The starting design is an antibody Fv modelled against the CCDC93 N-terminal domain-containing protein from Protostomia.

Target sequence: DVKEDEDQNLKLQETIELLVASGFFRARIKGLSPFDKVVGGMVWCISVCSYDINVDLFFQENSTIGQKIALTEKIVNVLNLMKCPHRVDPHQIQGLDFIHIFPVVQWLVKKAIESRKDYEDENRSHALMHFNR

Starting design: VH: DVQLQESGPSLVKPSQTLSLTCSVTGDSISRGAWSWIRKFPGNRLEYMGYVYSSENLYYNPSLKSRISITRDTSKNQYYLDLNSVTTEDTATYYCANSSLDYWGQGTLVTVSA VL: DIVLTQSPATLSVTPGNSVSLSCRASQSVDYLLHWYQQKSHESPRLLIKFTSTRISGIPSRFSGSGSGTDFTLSINSVETEDFGMYFCQQLMGDNITFGGGTKLEIK

Backbone model:
Amino acid sequence: DVKEDEDQNLKLQETIELLVASGFFRARIKGLSPFDKVVGGMVWCISVCSYDINVDLFFQENSTIGQKIALTEKIVNVLNLMKCPHRVDPHQIQGLDFIHIFPVVQWLVKKAIESRKDYEDENRSHALMHFNR
Amino acid sequence: DVQLQESGPSLVKPSQTLSLTCSVTGDSISRGAWSWIRKFPGNRLEYMGYVYSSENLYYNPSLKSRISITRDTSKNQYYLDLNSVTTEDTATYYCANSSLDYWGQGTLVTVSA
Amino acid sequence: DIVLTQSPATLSVTPGNSVSLSCRASQSVDYLLHWYQQKSHESPRLLIKFTSTRISGIPSRFSGSGSGTDFTLSINSVETEDFGMYFCQQLMGDNITFGGGTKLEIK
């Protein structure tokens, strides 16, 4: 239990660093709960990926247990639609099982960075075309 | 398949502490939040609280001065302690996962002199 | 706390008929409302989560609807195994609360 708590905290810190690197800077805010840092970051990464999904993800900090349950179930559904290769259950997100959450966040961050680079290239190309026309 | 089972005394004297154990099989309690609910005579249900770490827990405000919910991940068990009980704490106590889709069988605790 | 008022307190029905059970919240719970069945000497059983999502294994004659403050559990063509207590539960507020229940009994 002490060793598992240390491993979970290490993975939390690694998860926060990934989210910050992806552009989700709220993960650095002291006083924001681990749930709000990580799940807020997951929702943010999903929104950056520009996937066309029928599930409306609404994240609110300091949510109630029922709101957390509803959101985490939607997140897992969205991860399945995105074909995330890492399985995570809503209970694992609700329970802050960062050892099992980390691979999912790692995958999401990679997807979000890839999507942002594509968007930046499109915006640069569009601006140049506008200027030259 | 997740299973939960309550255990503890069926009779507690007033002013004492009611202590119950929930044993969980089929899932690790380190994953998820785990709840206690009670049902009074007359079919009134009351959500008592949940735990998923010592710093991430919730207690019903009507109980918060008397309730403690703790866990022992090495035993895959979590616990309810309710201090200073009165006859009004007589109820059937249930443990359940945070989604409330897996419930224990319940254990009747009578508070009486 | 968000108060859930269930009506009627008791509902008598002949098997084969359809019924609707009402749950009214003192303030909006959006769609964060669950329905439970509890038969004598059993633990509550989750039937419907989040207003209308039926739990796996629950017969299709059970359905839920509503939003905000007014919610309904419908049982189409009641069967004898459906008699018992039904509770609604909200998860929107800081405190999770339950309704007082509706007893469904044979007429």

Numbering runs sequentially along each chain and follows no antibody scheme. Nothing here was measured: every structure and outcome is a computed prediction.

Heavy-chain Tyr50 and light-chain Ile96 meet at target Ile65. Light-chain Leu91, Leu32 and Phe50 cover the helix from target Gly66 to Ala70, and light-chain Lys49 forms a salt bridge with target Glu73. The heavy-chain loops lie against a second stretch, target His91 to Leu96. Each variant is compared with the parent sequence, meaning the best design so far.

Is the heavy-chain Tyr58His + light-chain Leu91Thr variant predicted to lose affinity for the target?

Prediction: No, modelled affinity is about the same, and the parent sequence stays. Heavy-chain position 58, in CDR-H2, makes no lasting contact with either side chain. In CDR-L3, leucine rests on target Gly66 and hydrogen-bonds through its backbone to target Thr64, whereas threonine makes a backbone-to-backbone bond with Gly66. The exchange may be roughly even.

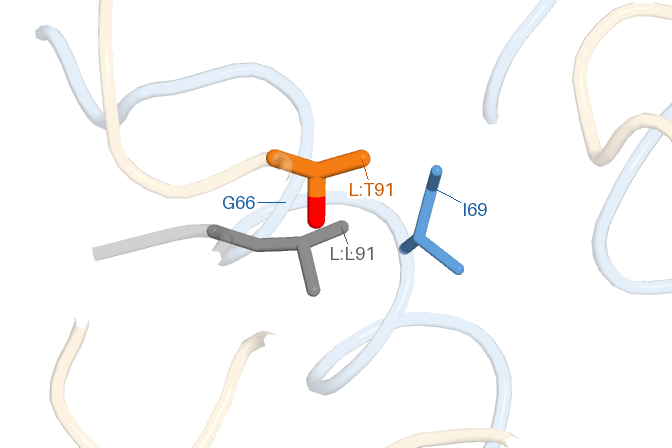
Light-chain Leu91Thr, with the old side chain gray, the new one orange, and target Gly66 and Ile69 blue. Each close-up shows one of several predicted models, with close polar atoms joined by dashes; a bond that most other predictions lack is treated as absent in the text.

Where does heavy-chain Ser99Asp + light-chain Gly93Ser belong: predicted stronger binder, weaker binder, or no change?

Prediction: Stronger binder in the model, so both substitutions are carried forward. In CDR-H3, Ser99 only brushes the target, but aspartate hydrogen-bonds to target His91, a natural partner for a carboxylate. Light-chain position 93 remains peripheral. The new bond is a plausible cause, though the substitutions are not separated and several surrounding contacts rearrange.

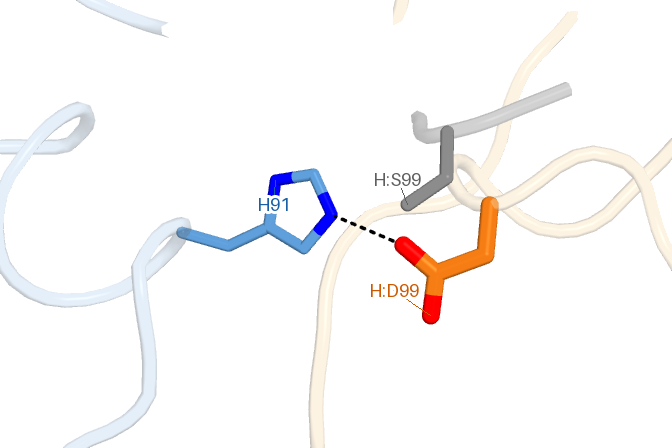
Heavy-chain Ser99Asp beside target His91, with the old binder laid onto the new pose.

Is the heavy-chain Ser98His + light-chain Asp94Tyr variant worth synthesizing if my goal is tighter binding?

Prediction: No, it is expected to bind worse. Histidine in CDR-H3 adds packing against target Ile65 and Ile69. In CDR-L3, tyrosine bonds to the backbone of target Asn62 and Ser63, but gives up the aspartate's bond to the Ile65 backbone. Aspartate suits the exposed amides at the start of a helix, so that loss may outweigh the gains.

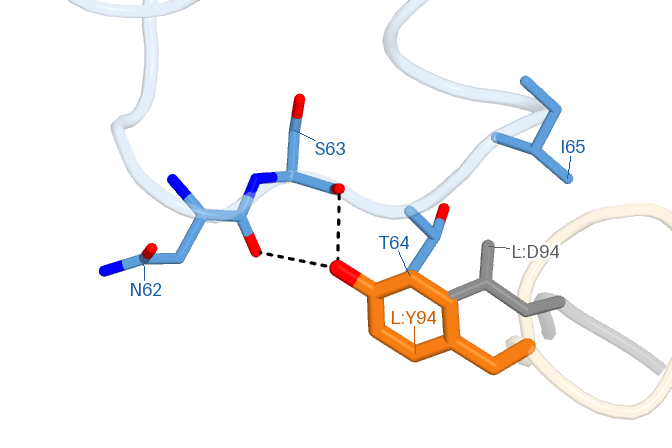
Light-chain Asp94Tyr with target Asn62, Ser63, Thr64 and Ile65.

Does the heavy-chain Tyr50Phe + heavy-chain Tyr58Pro + light-chain Ile96Leu variant enhance predicted binding?

Prediction: No, it reduces computed binding. All three parent residues pack against target Ile65. Phenylalanine and proline keep that contact from CDR-H2, but leucine in CDR-L3 hardly reaches it, and the binder shifts on the target. Looser packing or a backbone strained by proline could be responsible.

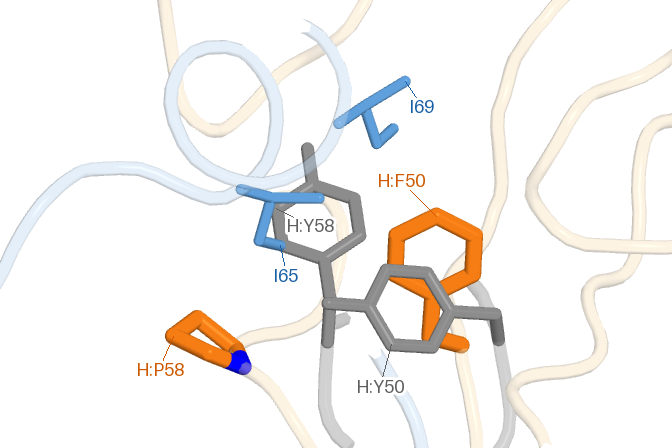
Heavy-chain Tyr50Phe + Tyr58Pro near target Ile65 and Ile69, with the old binder laid onto the new pose.

Would you expect heavy-chain Tyr52Trp + light-chain Asp94Ser to help this binder engage the target?

Prediction: No, it is expected to hinder engagement. In CDR-H2, tyrosine contacts target Gln92 and hydrogen-bonds to target Asp97. The larger tryptophan lies across target Gln94, Gly95 and Leu96 without that bond. Light-chain Ser94 loses the bond to the target Ile65 backbone, so each chain gives up a potentially useful polar contact.

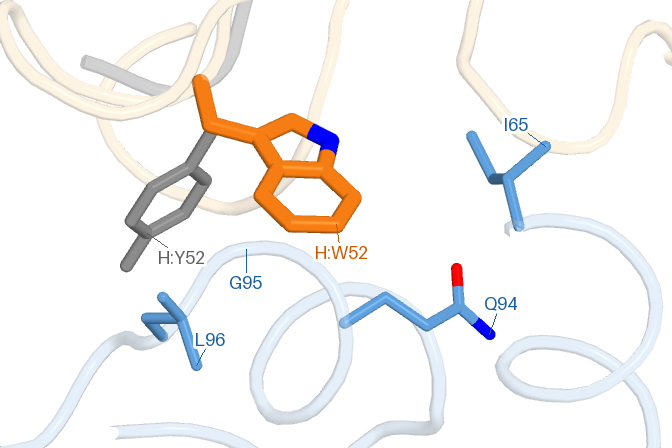
Heavy-chain Tyr52Trp with target Ile65, Gln94, Gly95 and Leu96, the old binder laid onto the new pose.

Might the heavy-chain Tyr50Ile + heavy-chain Ser98Met + light-chain Leu32Phe variant be expected to bind more poorly?

Prediction: No; predicted binding is similar, and the parent sequence is kept. Isoleucine largely loses the tyrosine's contact with target Ile65, while methionine gains packing against target Ile65, Ile69 and Gln94. These effects may cancel. In CDR-L1, phenylalanine covers target Gly66 and Gln67 just as leucine does.

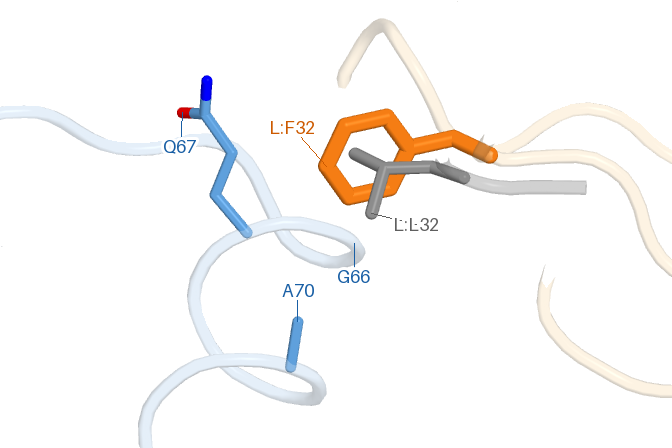
Light-chain Leu32Phe with target Gly66, Gln67 and Ala70.

Does the heavy-chain Glu55Asp + light-chain Lys49Arg variant lose affinity in the model?

Prediction: No, it gains predicted affinity and becomes the parent sequence. Heavy-chain position 55 has no stable target contact either way. Arginine, in the light-chain framework, keeps the salt bridge to target Glu73, and its broad guanidinium group may pair better with the carboxylate. Heavy-chain Tyr52 also gains a hydrogen bond to target Gln94 as some other CDR-H2 contacts fade, leaving the cause uncertain.

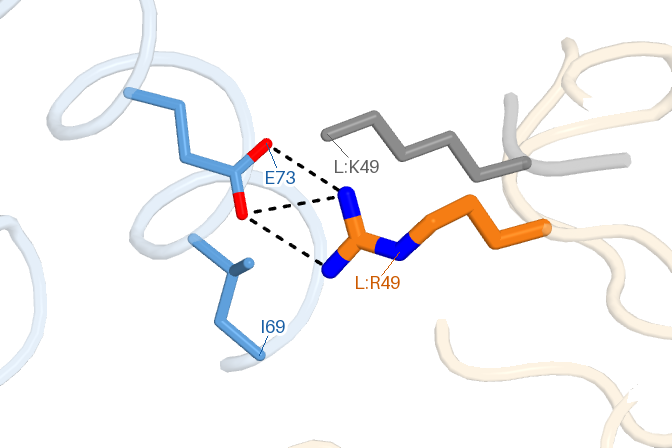
Light-chain Lys49Arg with target Ile69 and Glu73.

Which bin fits heavy-chain Ala33Gly + Ser53Asn + Ser98Gln: predicted stronger binder, weaker binder, or no change?

Prediction: Stronger binder as modelled, and all three substitutions join the parent sequence. In CDR-H2, asparagine's longer polar side chain finds a hydrogen bond to the target Gly95 backbone, where serine has no steady contact. Heavy-chain Gln98 gives up the bond that serine now makes to target His91 and only grazes target Ile65 and Ile69. Heavy-chain position 33 stays out of contact. The new backbone bond is the most visible explanation, but it is not tested alone.

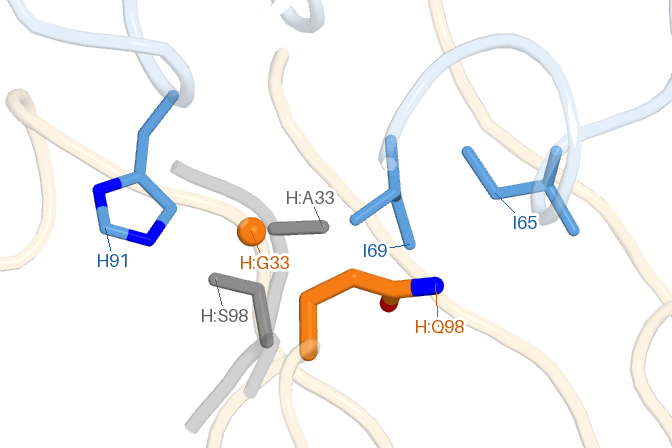
Heavy-chain Ser98Gln + Ala33Gly with target Ile65, Ile69 and His91.

If I want tighter binding, is the light-chain Arg49Lys + Asp94Glu variant worth making?

Prediction: No, its predicted binding is worse. Lysine still pairs with target Glu73. Glutamate keeps the aspartate's charge and its contact with target Thr64 but loses the bond to the target Ile65 backbone, suggesting that length matters here. Reverting the arginine may also contribute.

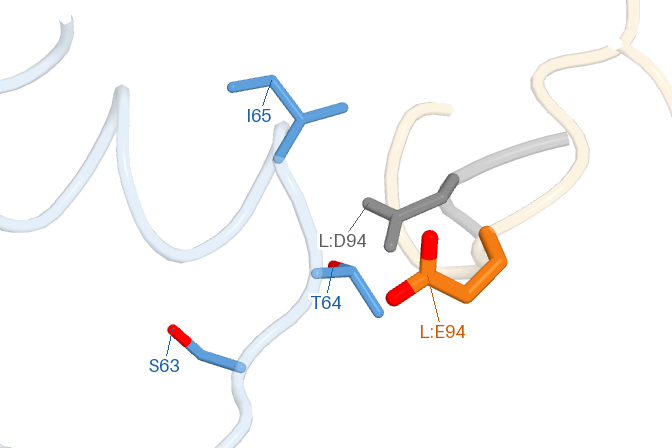
Light-chain Asp94Glu with target Ser63, Thr64 and Ile65.

Does heavy-chain Gln98Phe + light-chain Phe50Arg + light-chain Asp94Thr enhance modelled binding?

Prediction: No, it greatly reduces predicted binding. Heavy-chain Phe98 packs against target Ile65, Ile69 and Gln94, and arginine in CDR-L2 trades aromatic contact with target Ala70 for a salt bridge to target Glu73. However, light-chain Thr94 lacks the bond to the target Ile65 backbone, and heavy-chain Asn53 loses its bond to target Gly95. The added contacts apparently cannot make up for those lost.

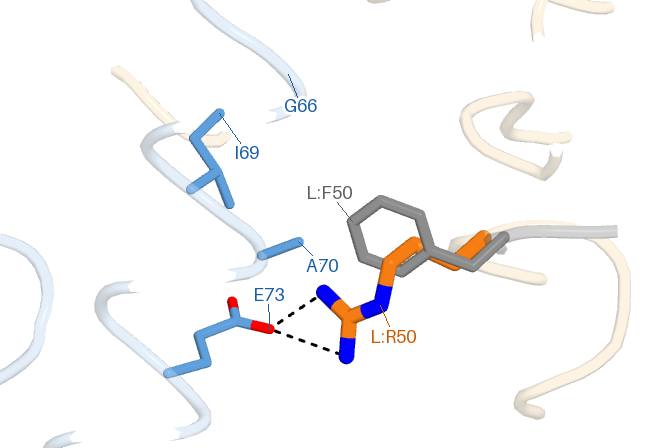
Light-chain Phe50Arg with target Gly66, Ile69, Ala70 and Glu73.

Would you expect heavy-chain Arg31Gly + heavy-chain Tyr52Gln + light-chain Leu32Phe to help engagement?

Prediction: No, weaker engagement is expected. Glycine in CDR-H1 removes a salt bridge to target Asp89, along with a possible repulsion from target Arg87. Glutamine bonds to the target Gln94 backbone but lacks the ring's packing against that residue, and heavy-chain Asp99 loses its bond to target His91. Light-chain Phe32 again keeps the leucine's contacts, which points toward the heavy-chain substitutions.

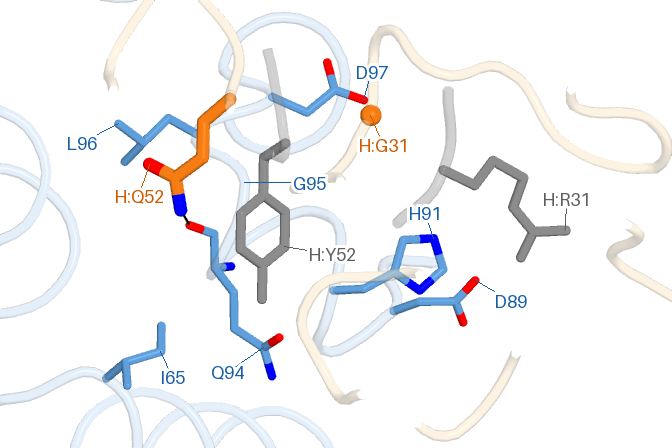
Heavy-chain Tyr52Gln + Arg31Gly with target residues including Asp89, His91, Gln94 and Gly95.

Might heavy-chain Ser54Glu + light-chain Leu32Ile be expected to bind the target more poorly?

Prediction: Yes, poorer binding is expected. Serine in CDR-H2 only skims target Asp5, and glutamate finds no steady partner. Isoleucine covers target Gly66 and Gln67 as leucine does, and the light chain even gains contacts elsewhere. The contacts do not explain this result.

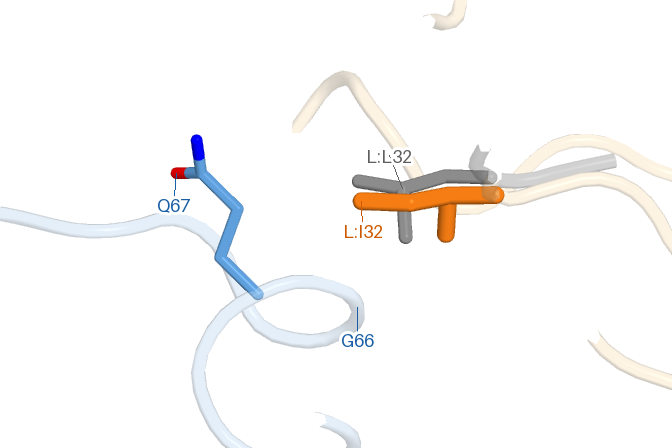
Light-chain Leu32Ile with target Gly66 and Gln67.

Is the heavy-chain Tyr52Phe + Asp99Leu variant predicted to lose affinity?

Prediction: Yes, computed affinity falls. Phenylalanine still lies against target Gln94 and Gly95 but, lacking the hydroxyl, makes no hydrogen bond to Gln94. Leucine exchanges the bond to target His91 for packing against target Ile69, and removes a negative charge near target Glu73. Together, the polar bonds seem worth more than these compensations.

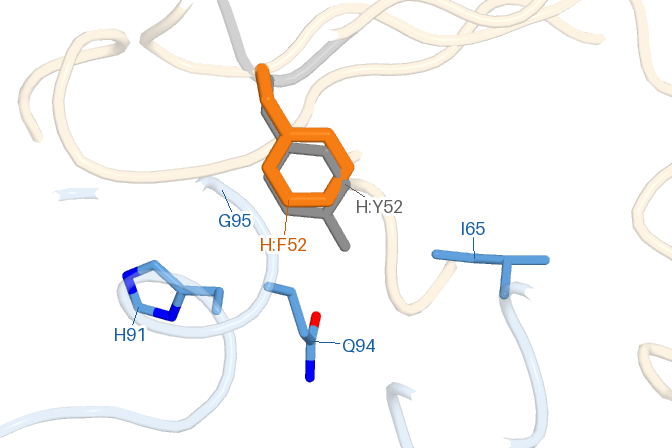
Heavy-chain Tyr52Phe with target Ile65, His91, Gln94 and Gly95.

How would you sort heavy-chain Gly32Thr + light-chain Tyr31Trp: predicted stronger binder, weaker binder, or no change?

Prediction: A much weaker binder in the model. Threonine in CDR-H1 packs against and hydrogen-bonds to target His91, which glycine scarcely meets. Either aromatic residue in CDR-L1 only brushes target Ala70. Meanwhile, heavy-chain Tyr52 loses its hold on target Gln94. Adding a side chain at the glycine may disturb the neighbouring loop, though the contacts hardly account for so large a drop.

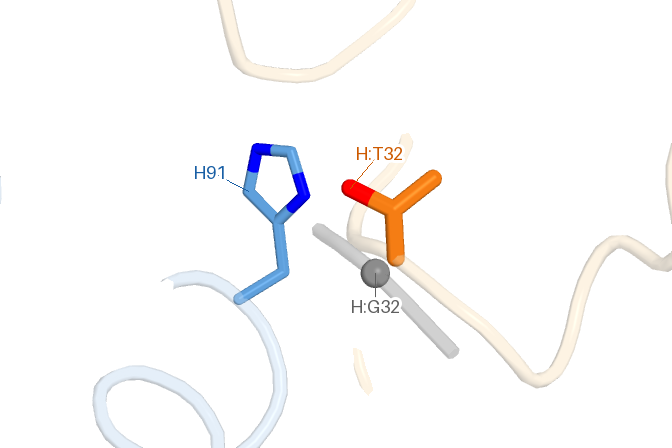
Heavy-chain Gly32Thr beside target His91.

Is light-chain Arg49Glu + Ser93Asp worth synthesizing for tighter binding?

Prediction: No, it is predicted to bind far worse. The salt bridge to target Glu73 gives way to two negative charges close together, and heavy-chain Asp99 loses its bond to target His91. Light-chain position 93 remains at the fringe of target Thr64, so the charge reversal is the likelier cause.

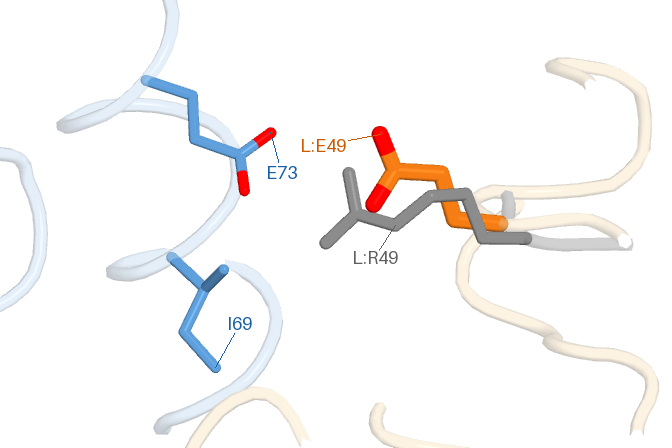
Light-chain Arg49Glu with target Ile69 and Glu73.

Does heavy-chain Arg31His + heavy-chain Ser54Asn + light-chain Phe50Tyr enhance predicted binding?

Prediction: No, it reduces modelled binding. Tyrosine keeps the contact with target Ala70 and adds a hydrogen bond to target Glu73, while asparagine has no lasting partner. Histidine loses the salt bridge to target Asp89, as glycine does at this position, and that loss may outweigh the new bond.

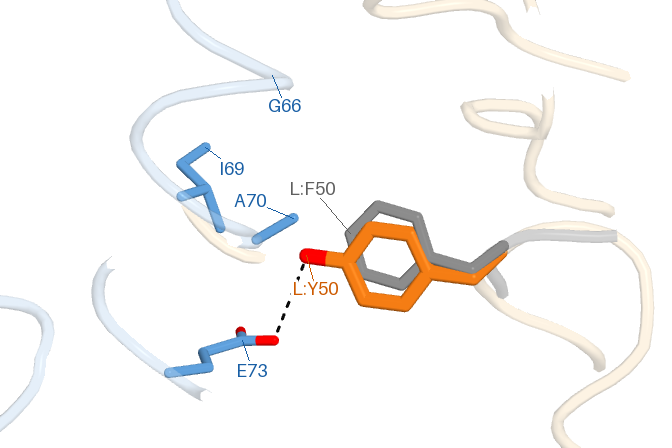
Light-chain Phe50Tyr with target Gly66, Ile69, Ala70 and Glu73.

The best design overall carries heavy-chain Ala33Gly + Ser53Asn + Glu55Asp + Ser98Gln + Ser99Asp and light-chain Lys49Arg + Gly93Ser. It is predicted to bind far better than the starting design, with a confidently modelled interface.

Final design: VH: DVQLQESGPSLVKPSQTLSLTCSVTGDSISRGGWSWIRKFPGNRLEYMGYVYNSDNLYYNPSLKSRISITRDTSKNQYYLDLNSVTTEDTATYYCANQDLDYWGQGTLVTVSA VL: DIVLTQSPATLSVTPGNSVSLSCRASQSVDYLLHWYQQKSHESPRLLIRFTSTRISGIPSRFSGSGSGTDFTLSINSVETEDFGMYFCQQLMSDNITFGGGTKLEIK

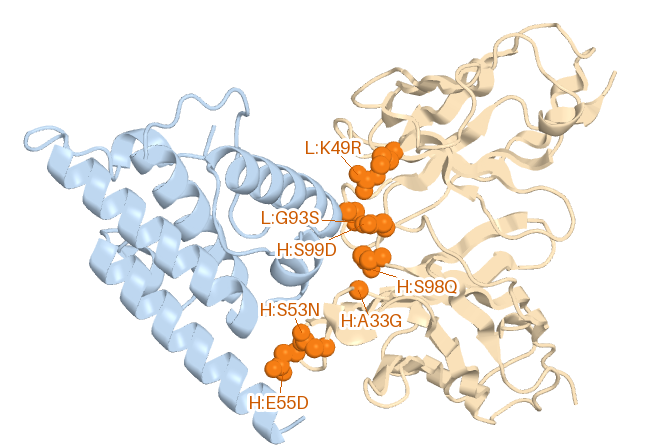
The final complex, with the target pale blue, the binder pale orange and side chains that differ from the start as orange spheres.

Because every variant combines substitutions, preferences at single positions are inferences. Along the target helix that begins at Ile65, the predictions favor aspartate at light-chain 94 to bond with the backbone, and a positive residue, preferably arginine, at light-chain 49 opposite target Glu73. Between these anchors, heavy-chain Tyr50 and light-chain Leu32, Phe50, Leu91 and Ile96 supply aromatic and aliphatic packing.

From target Asp89 to Gly95, the predictions favor polar heavy-chain partners: Arg31 for target Asp89, Asp99 for target His91, Tyr52 and Asn56 for target Gln94, and Asn53 for the target Gly95 backbone. They argue against an acid at light-chain 49, against replacing light-chain Asp94 even with glutamate, and more tentatively against enlarging heavy-chain Gly32. Extra packing from heavy-chain 98 brings no predicted gain in the combinations tried, and neither does trading the anchoring hydrogen bonds for hydrophobic bulk.